Engineer: The target is a Rab-GAP TBC domain-containing protein from Protostomia, and the binder is a nanobody; residues are numbered straight along each chain.

Target sequence: MMGLLSNMLKTKDIDIYEHLKSQELHPQYYSFRSLTLLLSQEFSLPDVLRIWDSVFLDEQRFNFLIKICCSMILIQREAILENDFASNVKLLQNYPRIDINVVITYAVSLA

Starting nanobody, the first parent: EVQLQASGGGFVQPGGSLRLSCAASGYTISDDTMGWFRQAPGKEREFVSAISRYRGGATYYADSVKGRFTISRDNSKNTVYLQMNSLRAEDTATYYCAPGYPLPGGEWIADSLYWGQGTQVTVSS

Folding the sequences together gives this model.
């Protein structure tokens, strides 16, 4: 989880990367919590934790997880670029309710 | 409960006009980029138009409707509109409104969590 998300953001959207960097906001600290909460719309929390165990042991699933986290950030691109630090922390800690299929489709499209 | 209810559809001859409305309850349309999507029988849903939540209210249109359709929003009425002019037979579909998200490839996807019944538009001579 170290710099993989930050590197993908830099590659896919330098404006988002630079904006978050200028605010000293590290999206990797919020991404798994926000994704866990988003998944719990569909699954019980114990089941979400079992999904995490499987994902961390499989390189392909882990790489797709990073794409999912990146997609969650890029979906909110316009808000992030307009917001100050406090608003962006709130946004990433309390990720807006969204159809998970939008996030998955976005992640697939990142290729 | 959040609902996005599309209305204003109907039967119209080619070259005619219709104005669709999307009324939101339990949901503030100014919080999102709002879009119109349509689905003809046996076909995939397709993007029609979107209006950005951000400064300027930038508008986006599918190539097939550019110059004929105009999207607008009235935040005070919590409503999105689609003015459809110069209608053609190929515009026949059920029309839905939803938050819209641009994909990296330039396609658009709807947030289907709020997907209502839609409104039928039929263009036929």

Analyst: Every structure and binding effect discussed here comes from computation; none has been measured.

Engineer: The first variant carries Asp32→Arg in CDR1 and Leu103→Tyr in CDR3. What do the old residues do, and how does the variant fare?

Analyst: Asp32 has no steady contact with the target, while Leu103 packs against the target's Thr105 and Tyr106. The pair is predicted to be tolerated, with computed binding about level, so the parent stays. Arg32 finds no steady contact either. Tyr103 keeps Tyr106, swaps Thr105 for Ser109 and hydrogen-bonds to Ser109. Elsewhere, the binder's Thr33 gains a hydrogen bond to Glu78, but its Asp111 loses all its contacts with Asp99. The likely reading is that new polar contacts are offset by lost ones.

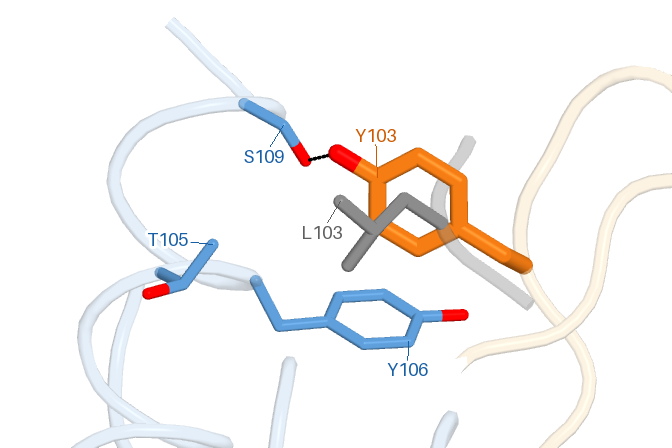
Close-up of Leu103→Tyr, with the old side chain gray, the new one orange and the target's Thr105, Tyr106 and Ser109 blue. These views use one predicted model apiece and draw its polar contacts as dashes; only those that persist from model to model count as bonds in the text.

Engineer: Next come Pro102→Phe and Ala110→Val, both in CDR3. Do larger side chains there change anything?

Analyst: Pro102 only grazes the target's Tyr106, and Ala110 makes slight contact with Asp99 and Val102. This variant also ranks about level with the parent, which is kept. The binder settles in a shifted pose: Phe102 now lies against Glu78, while Val110 still has only a marginal contact, with Val102. Leu103 picks up Ile75, but Tyr101 loses Val102 and Ile109 loses Thr105. The added bulk probably rearranges the contacts more than it adds to them.

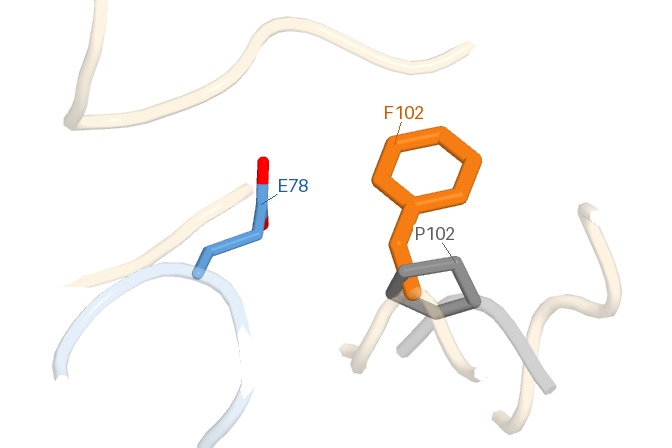
Close-up of Pro102→Phe beside the target's Glu78, with the old binder laid onto the new pose.

Engineer: Now Ile109→Leu with Asp111→Glu, again in CDR3. What is at stake?

Analyst: Ile109 packs against the target's Val102 and Thr105. Asp111 sits against Asp99, its side chain hydrogen-bonded to that residue's backbone despite the nearby like charge. Computed binding goes up by a large margin, and this variant becomes the parent. In a shifted pose, Leu109 contacts Ile75 and Tyr106. Glu111 keeps the hydrogen bond to the Asp99 backbone, and the like charge, while also reaching Ile98. Thr33 now hydrogen-bonds to Glu78 as well. Glu's longer side chain may help it make both contacts, but the two changes came together and can't be credited separately.

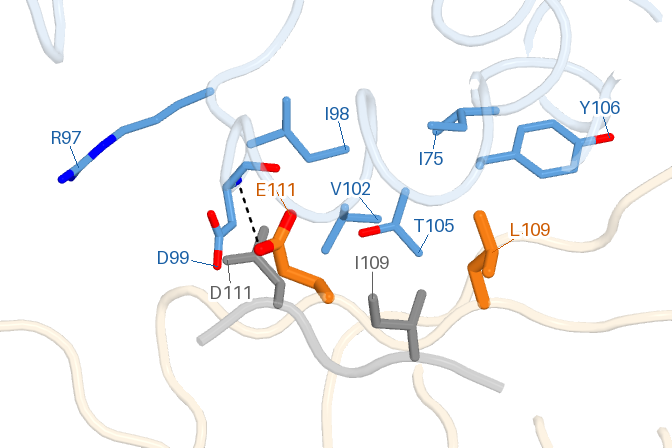
Close-up of Asp111→Glu and Ile109→Leu, with the target's Ile75, Ile98, Asp99, Val102 and Tyr106 among the residues drawn.

Engineer: What if position 111 goes back, as Glu111→Asp, together with Ser112→Thr?

Analyst: In the new parent, Glu111 packs on the target's Ile98 and hydrogen-bonds to the Asp99 backbone, and Ser112 hydrogen-bonds to Asp99. The pair is predicted to be severely damaging, so the parent stands. No binding pose is predicted with confidence, which leaves no new contacts to compare. The shorter Asp may give up the reach to Ile98, though that alone hardly explains so large a drop: the starting design also had Asp111, alongside Ile109.

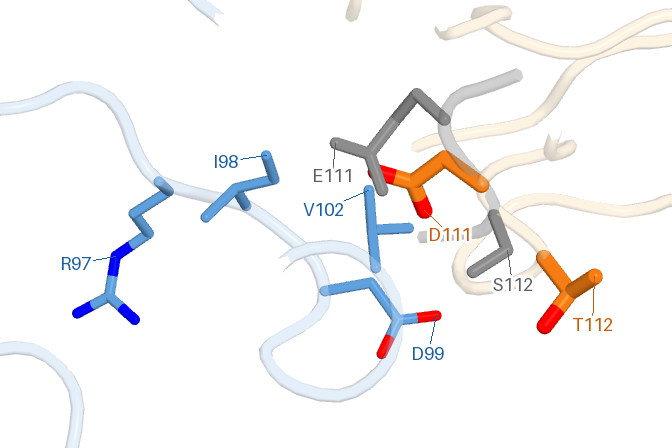
Close-up of Glu111→Asp and Ser112→Thr, with the target's Arg97, Ile98, Asp99 and Val102.

Engineer: Take Glu111→Asp again, this time with Pro104→Phe. What does Pro104 do?

Analyst: Pro104 packs on the target's Asp13 and Leu74, while Glu111 makes the Ile98 and Asp99 contacts just described. This variant ranks far lower and the parent remains. Again the model can't place the binder reliably. Phe is much bulkier than Pro and may fit poorly, but Glu111→Asp is present too, so the fault can't be assigned.

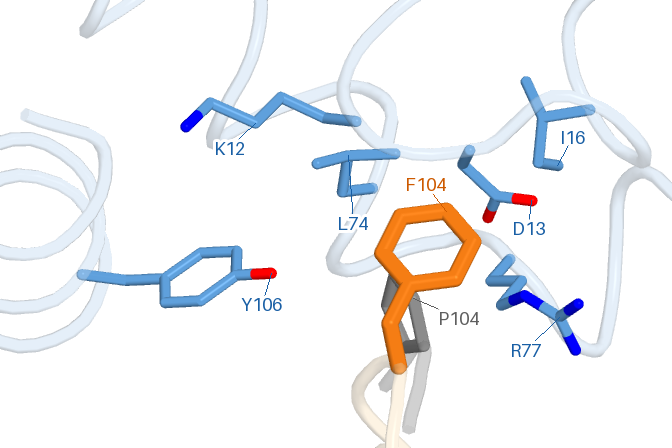
Close-up of Pro104→Phe, laid onto the earlier design's pose, near the target's Asp13, Leu74 and Tyr106.

Engineer: Next, Arg55→His in CDR2 and Leu103→Glu in CDR3. Both alter charge. Does that matter here?

Analyst: Arg55 packs on the target's Glu82 and forms a salt bridge with it. Leu103 packs on Ile75 and Tyr106. Together the changes are expected to hurt badly, and the parent is retained. The predicted complex is no longer well defined. A plausible cause is electrostatic and polar mismatch: His is a weaker positive partner for Glu82, and Glu103 puts a charge where Leu had greasy contacts. Which change matters more is unresolved.

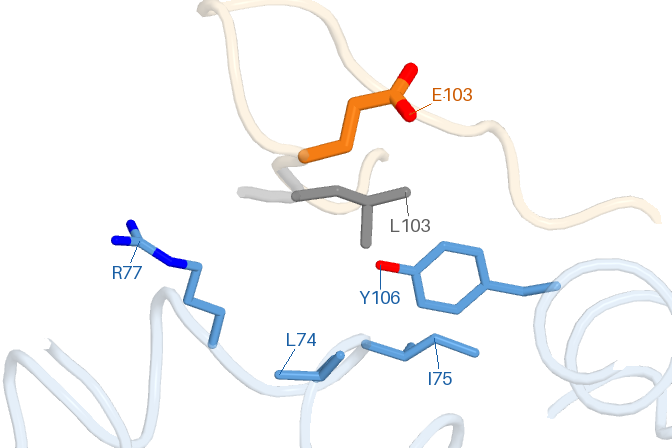
Close-up of Leu103→Glu, laid onto the earlier design's pose, near the target's Leu74, Ile75, Arg77 and Tyr106.

Engineer: How about Ser52→Thr in CDR2 with Glu111→Asp? Thr keeps the hydroxyl.

Analyst: Ser52 hydrogen-bonds to the target's Glu78, and Glu111 holds its place at Ile98 and Asp99. Computed binding goes down steeply, leaving the parent unchanged. The model offers no dependable placement for either new side chain. Thr's extra methyl could crowd the site, but Glu111→Asp has now accompanied three such drops, each with a different partner. That makes it a suspect, not a proven cause.

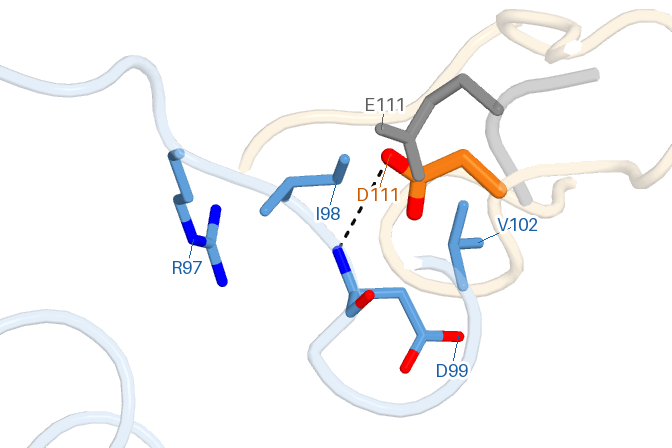
Close-up of Glu111→Asp, with the target's Arg97, Ile98, Asp99 and Val102.

Engineer: Moving along CDR3, consider Leu113→Phe and Tyr114→Met.

Analyst: Leu113 packs on the target's Arg97, Ile98 and Asp99; Tyr114 just touches Arg97. The pair is predicted to be strongly damaging, so it is not carried forward. Confidence in the binding pose disappears. Met114 lacks Tyr's aromatic ring, which may matter beside Arg97, but the parent's contact there is slight and doesn't explain the size of the loss.

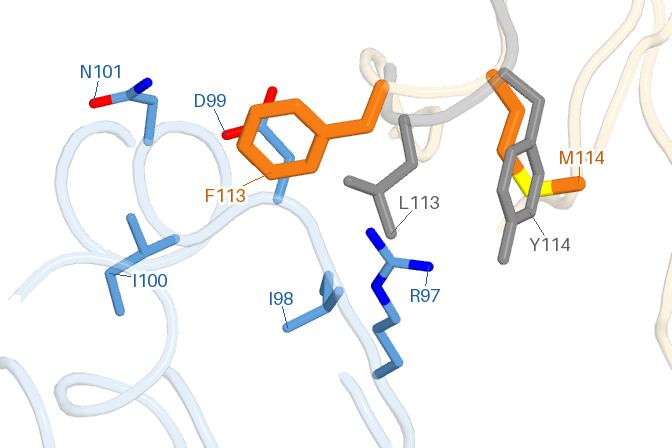
Close-up of Leu113→Phe and Tyr114→Met, laid onto the earlier design's pose, near the target's Arg97, Ile98 and Asp99.

Engineer: The target offers acids at Glu78 and Asp99. Do Ser52→Arg and Ser112→Lys exploit them?

Analyst: Those two serines already hydrogen-bond there, Ser52 to Glu78 and Ser112 to Asp99. The variant ranks far lower, and the parent holds. No trustworthy pose shows either new side chain pairing with an acid. Both replacements are much larger than Ser, so size may outweigh the favorable charge, though the pair doesn't show which position is responsible.

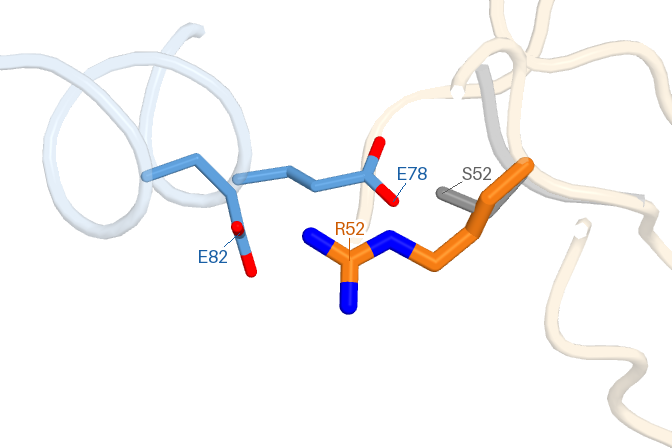
Close-up of Ser52→Arg, laid onto the earlier design's pose, near the target's Glu78 and Glu82.

Engineer: Then Tyr54→Phe in CDR2, with Pro104→Ala in CDR3. Both remove something.

Analyst: Tyr54 packs on the target's Glu78, Ala79 and Glu82, and Pro104 on Asp13 and Leu74. The pair is predicted to be advantageous, a plain gain, and it becomes the parent. Phe54 keeps all three of Tyr54's contacts. Ala104 keeps Asp13 but drops Leu74, and Leu103 loses Ile75. Tyr54's hydroxyl had no hydrogen bond to the target, so removing it may cost little. The contact changes don't explain the gain itself, nor do they divide the credit.

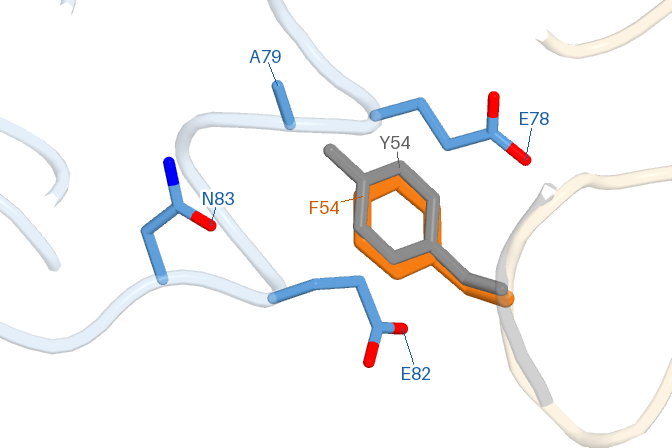
Close-up of Tyr54→Phe, with the target's Glu78, Ala79, Glu82 and Asn83.

Engineer: With that parent, does Leu113→Phe behave differently beside Tyr114→Phe?

Analyst: Leu113 still packs on the target's Arg97, Ile98 and Asp99, and Tyr114 still only brushes Arg97. This time the pair is predicted to be tolerated, roughly matching the parent, which is kept. Phe113 retains only a slight contact with Asp99, while Phe114 packs on Arg97. That aromatic contact may compensate for what position 113 loses.

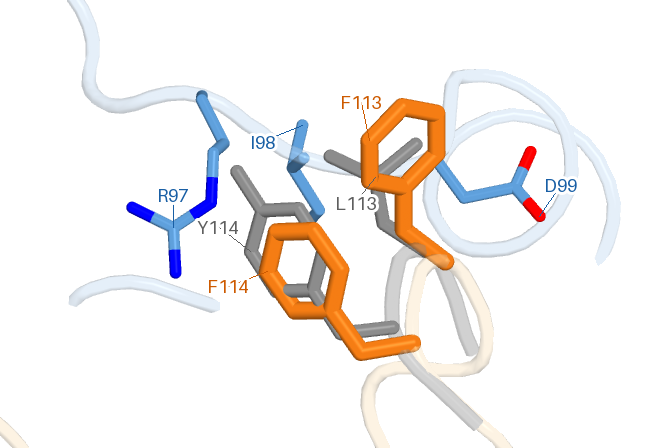
Close-up of Leu113→Phe and Tyr114→Phe, with the target's Arg97, Ile98 and Asp99.

Engineer: What about Tyr101→Ile and Leu113→Gln?

Analyst: Tyr101 packs on the target's Ile75 and Ile98; Leu113 covers Arg97, Ile98 and Asp99. Computed binding goes down, plainly but not drastically, so the parent stays. Ile101 keeps only Ile75, and Gln113 keeps only Asp99. Leu109 also loses Ile75, and Glu111 loses both Ile98 and its hydrogen bond to the Asp99 backbone. The smaller Ile and polar Gln probably weaken the greasy contact around Ile98, in shares that can't be separated.

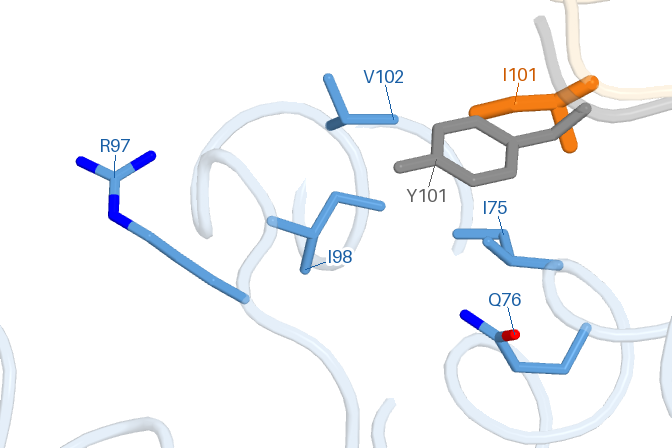
Close-up of Tyr101→Ile, with the target's Ile75, Ile98 and Val102 among the residues drawn.

Engineer: Now two aromatic side chains together: Ala104→Phe and Leu113→Tyr.

Analyst: Ala104 packs on the target's Asp13, and Leu113 has the same three contacts as before. The variant is expected to be much worse, and the parent is unchanged. The prediction fails to settle on one arrangement. Phe's bulk at 104 is a reasonable suspect, since Phe there also appeared in an earlier steep drop, but both times another change came with it.

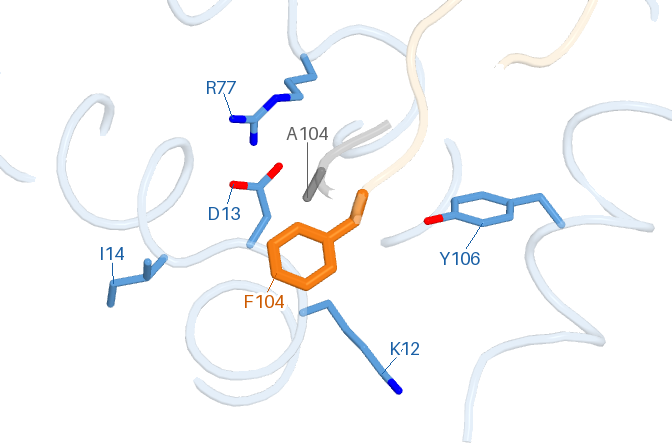
Close-up of Ala104→Phe, laid onto the earlier design's pose, near the target's Lys12, Asp13 and Tyr106.

Engineer: Next, smaller replacements: Leu103→Val and Leu113→Ser.

Analyst: Leu103 packs on the target's Tyr106, and Leu113 on Arg97, Ile98 and Asp99. The pair ranks about the same as the parent, which remains in place. Val103 keeps Tyr106, whereas Ser113 has only a marginal contact with Asp99. Val is still greasy, which probably suits Tyr106, and the contacts lost at 113 appear to carry little predicted cost here.

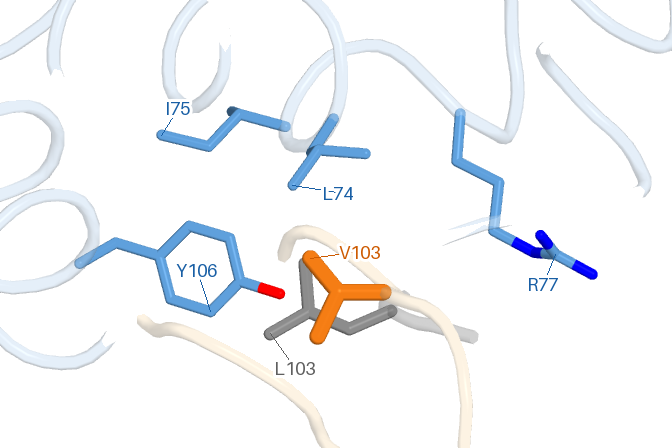
Close-up of Leu103→Val, with the target's Leu74, Ile75, Arg77 and Tyr106.

Engineer: Does Tyr at 103 work in this parent, paired with Arg55→Ala?

Analyst: Arg55 packs on and salt-bridges the target's Glu82, and Leu103 packs on Tyr106. The pair is predicted to be highly damaging, so the parent is kept. There is no reliable pose from which to read new contacts. Ala cannot replace the salt bridge, a likely contributor. Tyr103 was tolerated in the starting design, but that doesn't clear it in this one.

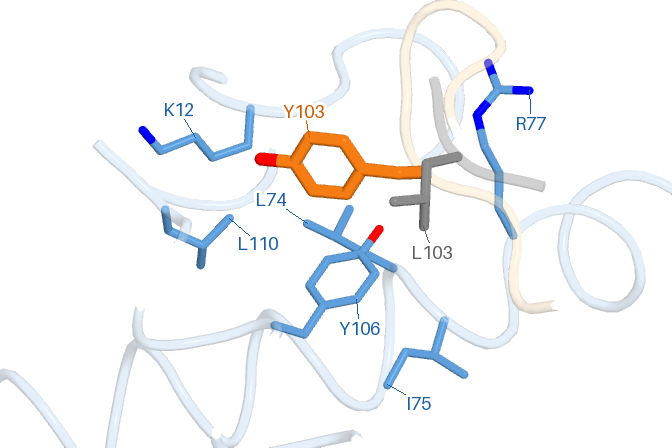
Close-up of Leu103→Tyr, with the target's Ile75, Arg77 and Tyr106 among the residues drawn.

Engineer: And Arg53→Trp in CDR2 with Leu103→Glu?

Analyst: Arg53 makes only a passing contact with the target's Ala79, while Leu103 rests on Tyr106. Computed binding goes down sharply, and the parent is retained. Neither Trp53 nor Glu103 is placed with confidence. Glu's charge is poorly matched to Leu103's greasy contact, and both variants carrying it fall far, though Trp53's bulk could also contribute.

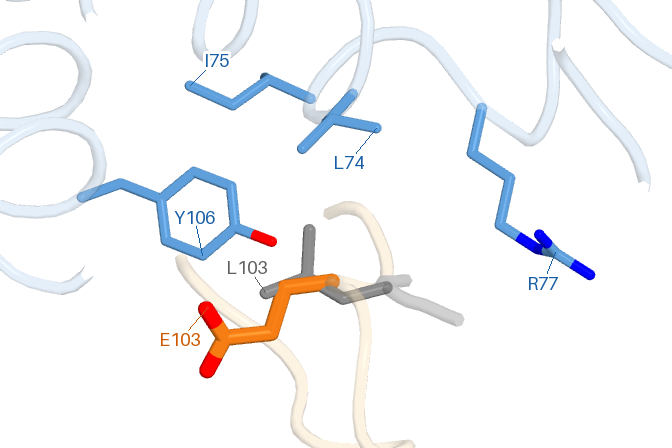
Close-up of Leu103→Glu, laid onto the earlier design's pose, near the target's Leu74, Ile75, Arg77 and Tyr106.

Engineer: Which design is the best overall?

Analyst: The current parent, which ranks far above the starting nanobody. It carries Tyr54→Phe, Pro104→Ala, Ile109→Leu and Asp111→Glu.

Best design: EVQLQASGGGFVQPGGSLRLSCAASGYTISDDTMGWFRQAPGKEREFVSAISRFRGGATYYADSVKGRFTISRDNSKNTVYLQMNSLRAEDTATYYCAPGYPLAGGEWLAESLYWGQGTQVTVSS

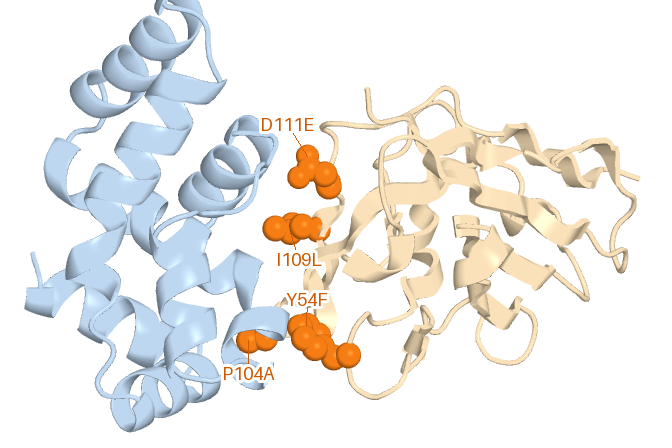
The whole final complex, with the target pale blue, the binder pale orange and the side chains that differ from the start shown as orange spheres.

Engineer: What, then, does this target want from a binder?

Analyst: The predictions favor a binder that meets two kinds of surface. Around the target's acidic Glu78 and Glu82, they favor a positive charge at 55, a small hydroxyl at 52 and an aromatic ring at 54. Arg55 salt-bridges Glu82, Ser52 and Thr33 hydrogen-bond to Glu78, and Phe54 packs across both acids and Ala79. Replacing Arg55 or Ser52 always accompanies a large predicted loss, but never as a lone change.

Engineer: And the greasier surface?

Analyst: There, CDR3 supplies Tyr101 against Ile75 and Ile98, Leu109 against Ile75 and Tyr106, and Leu103 against Tyr106. Position 103 tolerates Val, and Tyr in one setting, but Glu looks unwise. At 104, small Ala against Asp13 sits in the best design, while Phe is best avoided.

At the target's Asp99, Glu111 hydrogen-bonds to the backbone and also packs on Ile98. Keeping Glu beside Leu109 is the safer choice, since every return to Asp fares badly, always with a partner change. Ser112 hydrogen-bonds to Asp99, and both pairs that replace it fall far. Position 113 is more forgiving: Phe or Ser can be tolerated with the right partner, despite lost contacts. The broad caution is against added bulk at 52 and 104, and against losing the positive charge at 55. Single changes would be needed to turn these suspicions into firm rules.